The starting design was a 64-residue minibinder that lay against its target, a DUF4326 domain-containing protein, through two helices and the loop between them. All structures and outcomes described here were computed, and none was tested by experiment.

Target sequence: MLTCRACAGPYDRCHAQWERHRKCCPDCTHTHQPRRIQRRRTKGWRMPEGAIYVGRPTKWGNPFFVEPWRRGEVRVLDLRPVSRWGQWWFSSREDAAAFAVQRYRETMTAAFAESVAQLRGHDLVCWCPLDQPCHADVLLELANAGTVR

Starting design: QSPEEIFERLFFEFLEENGDEVDEDIEKGFYMLKQYFYENGNGTEEAARKAKDYLVEQYRKKKQ

Modelled complex:
């Protein structure tokens, strides 16, 4: 049984409100819990209705780029112009991804963080496997903060 | 229109037409073009589209 995020009650009581809003507002009582969705490269895959793509090149994208490197290493490259090619190397993709996400969180401006509210209530789509760290987790956390009372 | 708005639109157009070609490398390329236009004040959509077409052409050459 789904429960309302705001009131902890059964979803059935909040269903009509959720459908009308498509996203959480501060006063919304529906039980929809926004989730991360992995975009696939398979032919025929389509973006779920109401979901928002948060990968590059959108303003939500993580400028800390994770890529395979030499001898099985994984590099994180800071793509921001001001960084002048900040780079870090890791022995696993999971560690590199976690570092890239932590850098995303640490470098977020206050103005950007305020704008994340527009993602409230939406499932967020990126390329990252669901079992790996992803900047969309940060966006979900920030966009939906304070939705439970 | 800002470079962010232009390149986001160009990316979604590319994705709709070529979704099975999209990977992290071309995603990175779109991001870097967006930042280049932002830094250098190249505001015309025509210029951005030409740059995007060149990026896609180079990407496809690498994949062959």
């Amino acid at each position: 049984m789904l429960t309302c995020r705001a009131c902890a009650g059964p979803y059935d009581r909040c269903h009509a409100q959720w459908e009308r809003h498509r996203k959480c507002c501060p006063d919304c009582t529906h039980t929809h819990q926004p989730r991360r969705i992995q975009r696939r490269r398979t032919k025929g895959w389509r973006m779920p209705e109401g979901a928002i793509y948060v990968g590059r090149p959108t303003k939500w994208g993580n400028p800390f780029f994770v890529e395979p490197w030499r001898r099985g290493e994984v590099r994180v490259l800071d793509l921001r112009p001001v960084s002048r090619w900040g780079q870090w190397w890791f022995s696993s993709r999971e560690d590199a991804a976690a570092f890239a996400v932590q850098r995303y969180r640490e470098t977020m401006t206050a103005a950007f963080a305020e704008s994340v509210a527009q993602l409230r209530g939406h499932d967020l789509v990126c390329w990252c496997p669901l079992d790996q760290p992803c900047h969309a987790d940060v966006l979900l956390e920030l966009a939906n903060a304070g939705t439970v009372r | 229109q800002s470079p962010e708005e232009i390149f986001e639109r160009l990316f979604f157009e590319f994705l709709e037409e070529n979704g099975d070609e999209v990977d992290e490398d071309i995603e990175k390329g779109f991001y870097m073009l967006k930042q280049y236009f932002y830094e250098n004040g190249n505001g015309t959509e025509e210029a951005a589209r030409k740059a995007k077409d060149y990026l896609v052409e180079q990407y496809r050459k690498k994949k062959q």

On the binder's first helix, Glu8, Phe11 and Phe12 covered target Tyr53, Pro57 and Thr58, while Leu15 met target Arg39. In the loop, Val22 rested on target Trp127 and hydrogen-bonded through its backbone to Arg41. On the second helix, Glu27 formed a salt bridge with target Arg56, Phe30 and Lys34 met target Pro57, and Lys28, Tyr31, Met32 and Gln35 spread across target Pro63, Phe65, Leu79, Pro81 and Trp85. Each mutant was made from, and compared with, the best design so far, called the working design.

## Mutant 1: E8K and Y31G

The E8K/Y31G mutant was predicted to be a much weaker binder than the starting design. Glu8 had lain against target Thr58, and Tyr31 against target Arg56, Pro63 and Leu79, but the mutant could not be placed reliably. Glycine removes the ring and destabilizes helices, while lysine brings positive charge near target Lys59. Either could have been responsible.

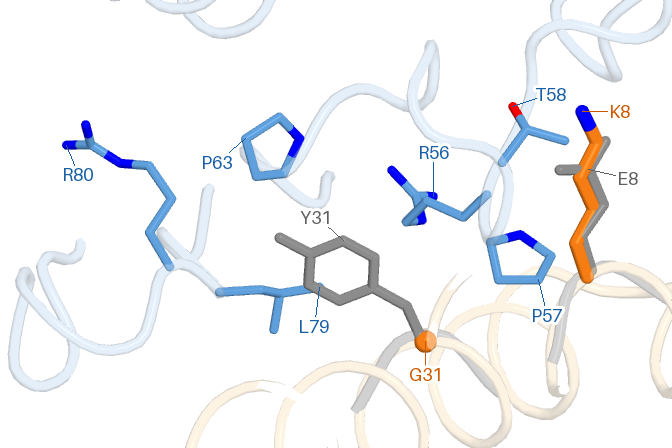
Y31G and E8K overlaid on the earlier pose near target Arg56, Thr58, Pro63 and Leu79, with old side chains gray, new ones orange and target residues blue. Here and below, any dashes link polar atoms that lie close in one sampled model; the description keeps to bonds found in a majority of the models.

## Mutant 2: F11Y and K34V

The computed effect of F11Y with K34V on binding was strongly negative. Phe11 had covered target Tyr53 and Pro57, and Lys34 had hydrogen-bonded to the Pro57 backbone. No dependable pose emerged. Valine's side chain cannot make that bond, and tyrosine's hydroxyl may have suited the nonpolar contact poorly.

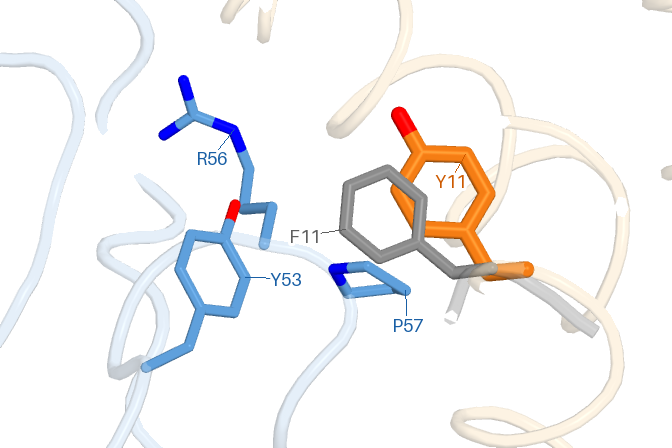
F11Y overlaid on the earlier pose beside target Tyr53, Arg56 and Pro57.

## Mutant 3: G19P and D20E

The G19P/D20E mutant was a stronger predicted binder and became the working design. Both original loop residues had only grazed target Arg41. Pro19 lightly touched Arg41 and Lys43, Glu20 hydrogen-bonded through its backbone to Arg41, and binder Glu8 gained a bond to the target's Lys59 backbone. Proline may have stiffened the loop in a useful shape, although its contribution was not isolated.

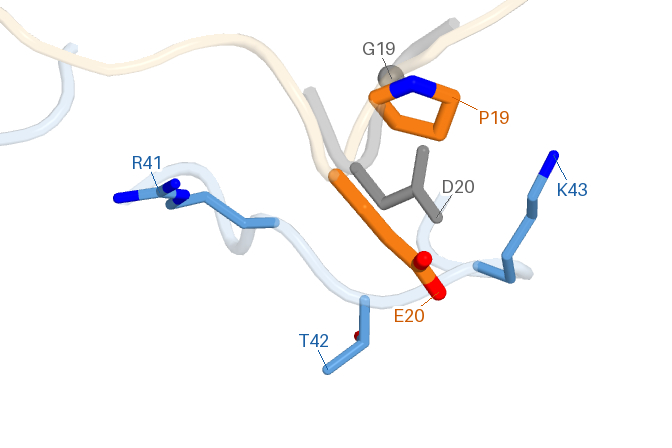
D20E and G19P beside target Arg41, Thr42 and Lys43.

## Mutant 4: P19Q and E20W

With P19Q and E20W, modelled binding was essentially unaffected, and neither change was kept. Gln19 lay against target Arg41 and hydrogen-bonded to Arg39 and the Arg40 backbone. Trp20, however, lost the backbone bond to Arg41, and binder Leu15 left target Arg39. Gains and losses may have cancelled.

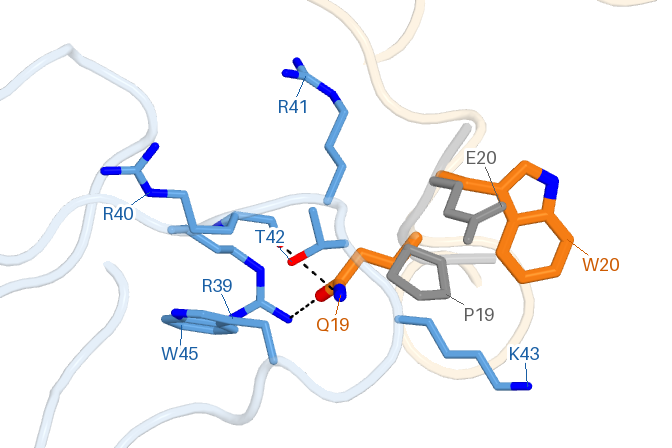
P19Q and E20W near target Arg39, Arg40, Arg41 and Lys43.

## Mutant 5: E27Q

According to the model, E27Q probably enhanced recognition of the target, and it was carried forward. Glu27 had formed a salt bridge with target Arg56 and hydrogen bonds to Tyr53 and Trp127. Gln27 kept only the Trp127 bond and settled against that ring. Binder Tyr31 shifted from target Arg56 to Phe65 and bonded to the Leu79 backbone, Pro19 closed onto target Arg41, and Glu24 left target Phe65. A neutral amide is cheaper to remove from water than a carboxylate, which, with the repacking, may have outweighed the lost salt bridge.

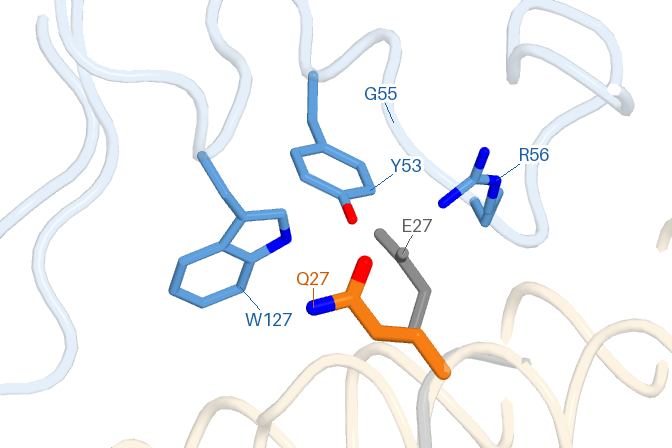
E27Q among target Tyr53, Arg56 and Trp127.

## Mutant 6: E24V and Y31H

The E24V/Y31H mutant's predicted hold on the target was firmer, and both changes entered the working design. Position 24 exchanged a salt bridge with target Arg93 for glancing contacts with Arg56, Phe65, Val66 and Glu67. His31 preserved tyrosine's contacts with target Pro63, Phe65 and Leu79, including the backbone bond. Binder Gln27 left target Trp127, and Asp25 came near the like-charged target Glu67. These contacts did not readily explain the gain.

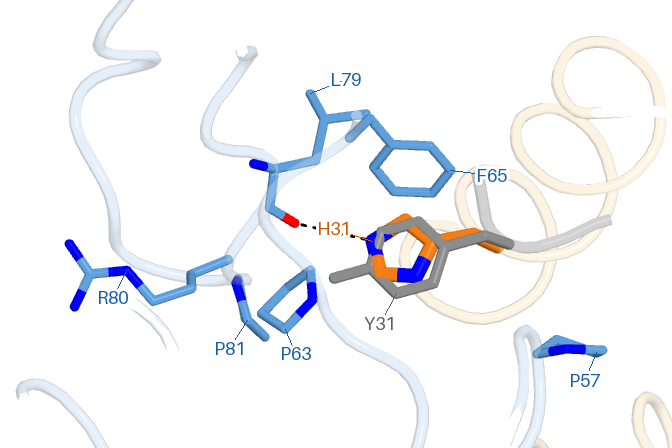
Y31H beside target Pro63, Phe65 and Leu79.

## Mutant 7: M32I and Q35Y

Against the working design, the M32I/Q35Y mutant was probably a far weaker binder. Ile32 kept methionine's contact with target Leu79 but lost Trp85, while Tyr35 extended from target Pro81 to Leu79 and Arg80. Despite some new contacts elsewhere, binder His31 lost target Phe65 and its bond to Leu79. The branched isoleucine or the bulky tyrosine may have unseated this helix.

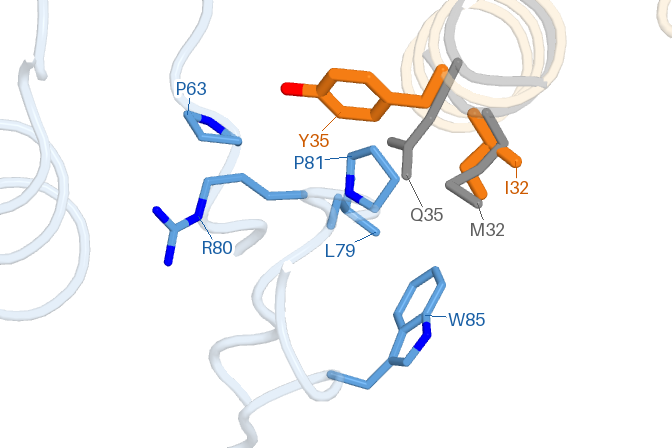
Q35Y and M32I near target Leu79, Arg80, Pro81 and Trp85.

## Mutant 8: V22M and H31V

The predicted effect of V22M with H31V was negative. Met22 reproduced valine's contacts with target Arg41 and Trp127. Val31 kept target Phe65 and met Arg56 and Pro57, but gave up Pro63, Leu79 and the backbone bond, while binder Met32 left target Trp85. This pattern suggested that losing the ring at position 31 was the costlier change.

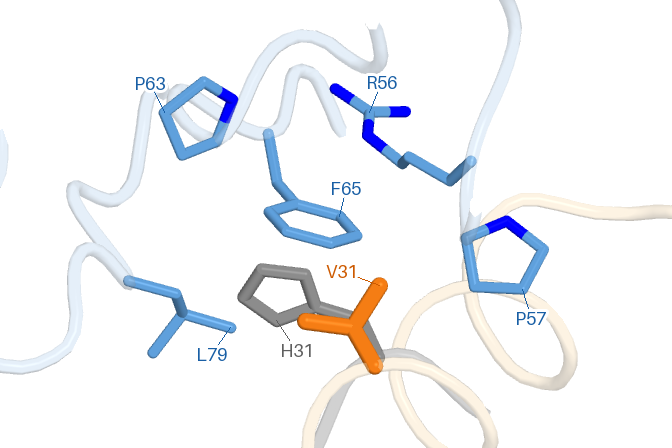
H31V among target Arg56, Pro57, Pro63, Phe65 and Leu79.

## Mutant 9: E20D and Q27E

The E20D/Q27E mutant, which restored two starting residues, was computed to bind much more weakly than the working design. Asp20 made a backbone bond to target Arg41, which Glu20 by then only brushed. Where Gln27 had simply rested on target Arg56, Glu27 regained the salt bridge and bonded to Tyr53 and the Arg56 backbone. Yet binder Pro19 lost target Arg41 and Lys43, and His31 lost target Phe65. As in mutant 5, glutamate's polar bonds appeared to come at the expense of packing elsewhere.

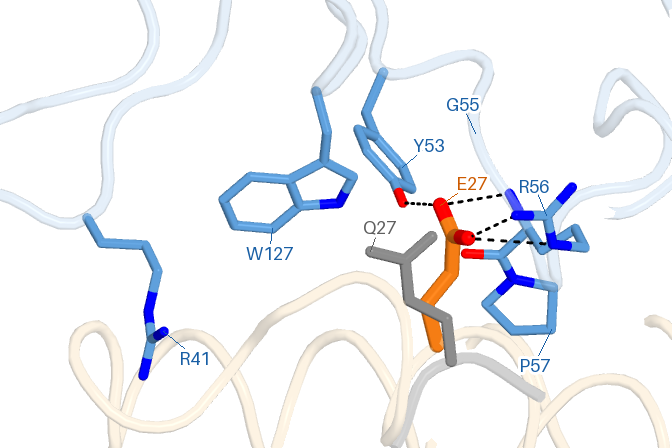
Q27E beside target Tyr53, Arg56 and Trp127.

## Mutant 10: E8R and Q35L

With E8R and Q35L, predicted binding suffered severely. Glu8 had touched target Thr58 and bonded to the Lys59 backbone, and Gln35 had rested on target Pro81. The mutant had no trustworthy pose. As with E8K, positive charge near Lys59 was a plausible cause, but again a second change clouded the interpretation.

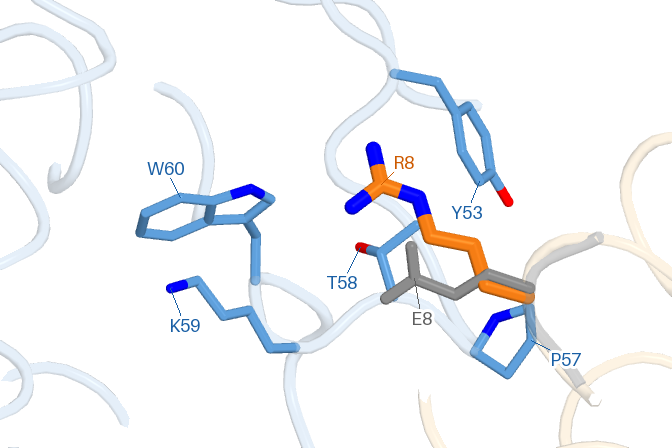
E8R overlaid on the earlier pose near target Thr58 and Lys59.

## Mutant 11: E8P and F30H

In the model, E8P with F30H greatly impaired recognition. The mutant's position was uncertain, so neither Glu8's contacts with target Thr58 and Lys59 nor Phe30's with target Pro57 could be followed. Proline may have distorted the first helix, and histidine offers Pro57 a smaller, more polar ring.

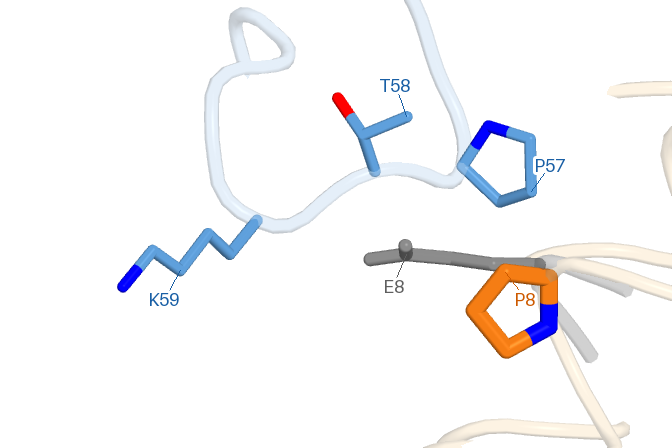
E8P overlaid on the earlier pose beside target Pro57, Thr58 and Lys59.

## Mutant 12: E20D and F30N

The E20D/F30N mutant's expected hold was far looser, and no convincing complex emerged. Glu20 had only skimmed target Arg41 and Lys43, whereas Phe30 had lain against target Pro57. Because earlier designs with Asp20 had found a pose, replacing the hydrophobic ring with a small amide seemed the likelier cause.

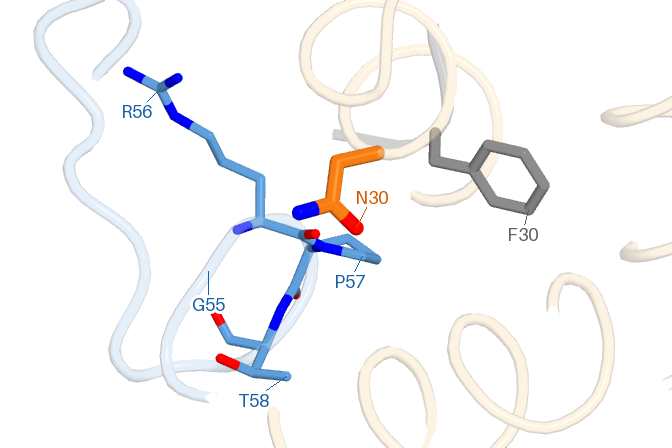
F30N overlaid on the earlier pose near target Arg56, Pro57 and Thr58.

## Mutant 13: P19R

The P19R mutant was probably a much weaker binder than the working design. Pro19 had nestled against target Arg41 and Lys43. Arg19 kept Arg41 and bonded to the target's Trp45 backbone, but lost Lys43. Since neutral glutamine had been tolerated here in mutant 4, repulsion from this basic stretch of the target seemed a better explanation than the loss of proline alone.

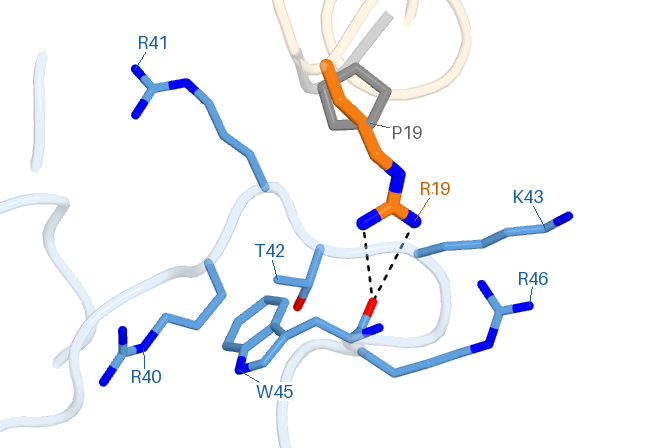
P19R near target Arg40, Arg41, Lys43 and Trp45.

## Mutant 14: F7H and E39W

The modelled effect of F7H with E39W was neutral, and the working design stood. His7 lost phenylalanine's faint contact with target Pro57. Binder Trp39 covered target Pro81 and Val82, where glutamate had only brushed Pro81. Both positions seemed peripheral, although offsetting effects could not be excluded.

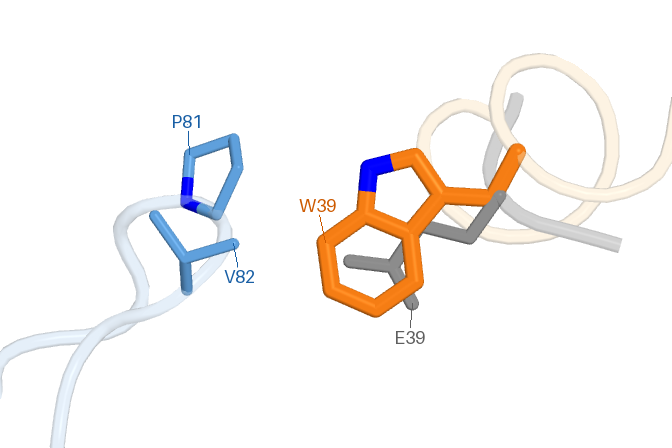
E39W beside target Pro81 and Val82.

## Mutant 15: F7W and L15F

The F7W/L15F mutant was a far weaker predicted binder and could not be positioned with confidence. Phe7 had scarcely met target Pro57, while Leu15 had fitted against target Arg39 and Trp127. Both changes added bulk, which may have crowded the interface or the binder's own core.

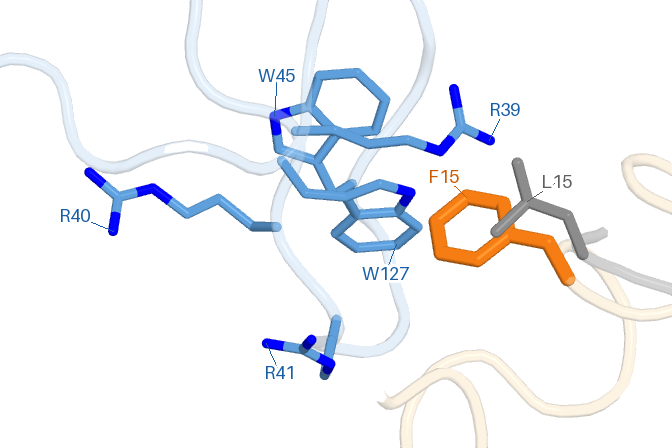
L15F near target Arg39, Arg41, Trp45 and Trp127.

## Mutant 16: D23W and H31W

With D23W and H31W, computed binding was about the same, and neither was adopted. Trp23 leaned on target Arg41, which aspartate had hardly reached. Trp31 retained all of histidine's contacts and added target Arg56, Pro57 and Gly61. The site evidently accepted a larger ring, but the added contact brought no net advantage.

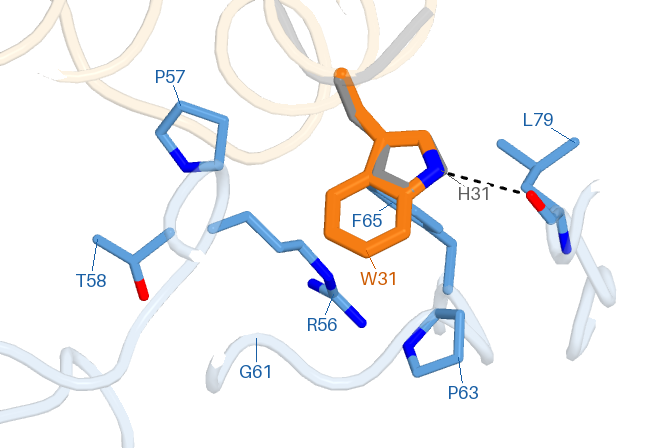
H31W among target Arg56, Pro57, Gly61, Pro63, Phe65 and Leu79.

## Mutant 17: V22A and Q27N

By prediction, V22A with Q27N severely impaired recognition, leaving no reliable pose. Val22 had rested on target Trp127 and bonded through its backbone to Arg41, and Gln27 had lain on target Arg56. Both replacements were smaller and may have left this region underfilled.

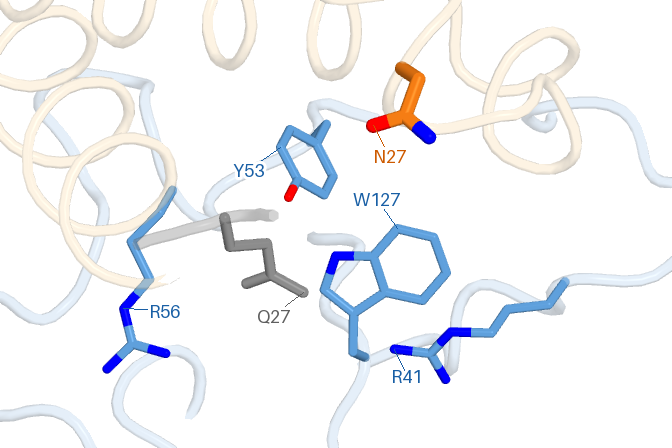
Q27N overlaid on the earlier pose near target Tyr53, Arg56 and Trp127.

## Mutant 18: Y38A

The Y38A mutant's predicted hold was much looser. Neither tyrosine nor alanine made lasting contact with the target, and a new bond from binder Gln35 to the target's Leu79 backbone did not explain the loss. Tyr38 may instead have supported the binder's own fold.

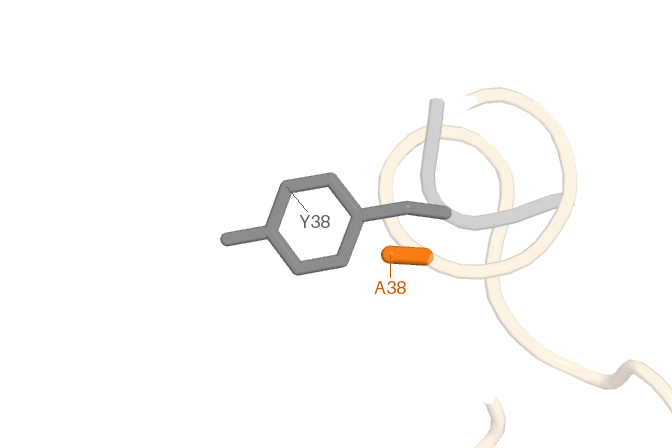
Y38A, with no target residue close enough to be drawn.

## The resulting design

The best design was mutant 6, carrying G19P, D20E, E24V, E27Q and Y31H. It had a confidently modelled interface and was predicted to bind far better than the starting design.

Final sequence: QSPEEIFERLFFEFLEENPEEVDVDIQKGFHMLKQYFYENGNGTEEAARKAKDYLVEQYRKKKQ

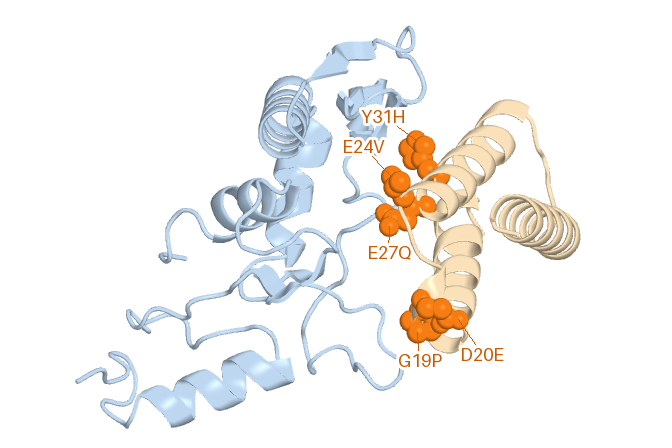
The final complex, with the target pale blue, the binder pale orange and side chains that differ from the start as orange spheres.

The predictions favored a binder that covered target Tyr53, Pro57 and Thr58 with phenylalanines at positions 11, 12 and 30, while Glu8 and Lys34 bonded to the neighboring target backbone. Medium-sized hydrophobic residues at binder positions 15 and 22 suited target Trp127. Position 31 favored a ring capable of hydrogen bonding, set against target Pro63, Phe65 and Leu79, with Met32 reaching target Trp85 and Gln35 meeting target Pro81. Many of these preferences rested on paired changes or, for Phe12, on contacts alone.

The clearest evidence came from single changes, which favored glutamine over glutamate at binder position 27, proline over arginine at 19, and tyrosine over alanine at 38. The predictions argued against positive charge at 19 and probably at 8, glycine or proline within the helices, and small or polar replacements for Phe30. Extra salt bridges and larger contact surfaces did not reliably improve predicted binding.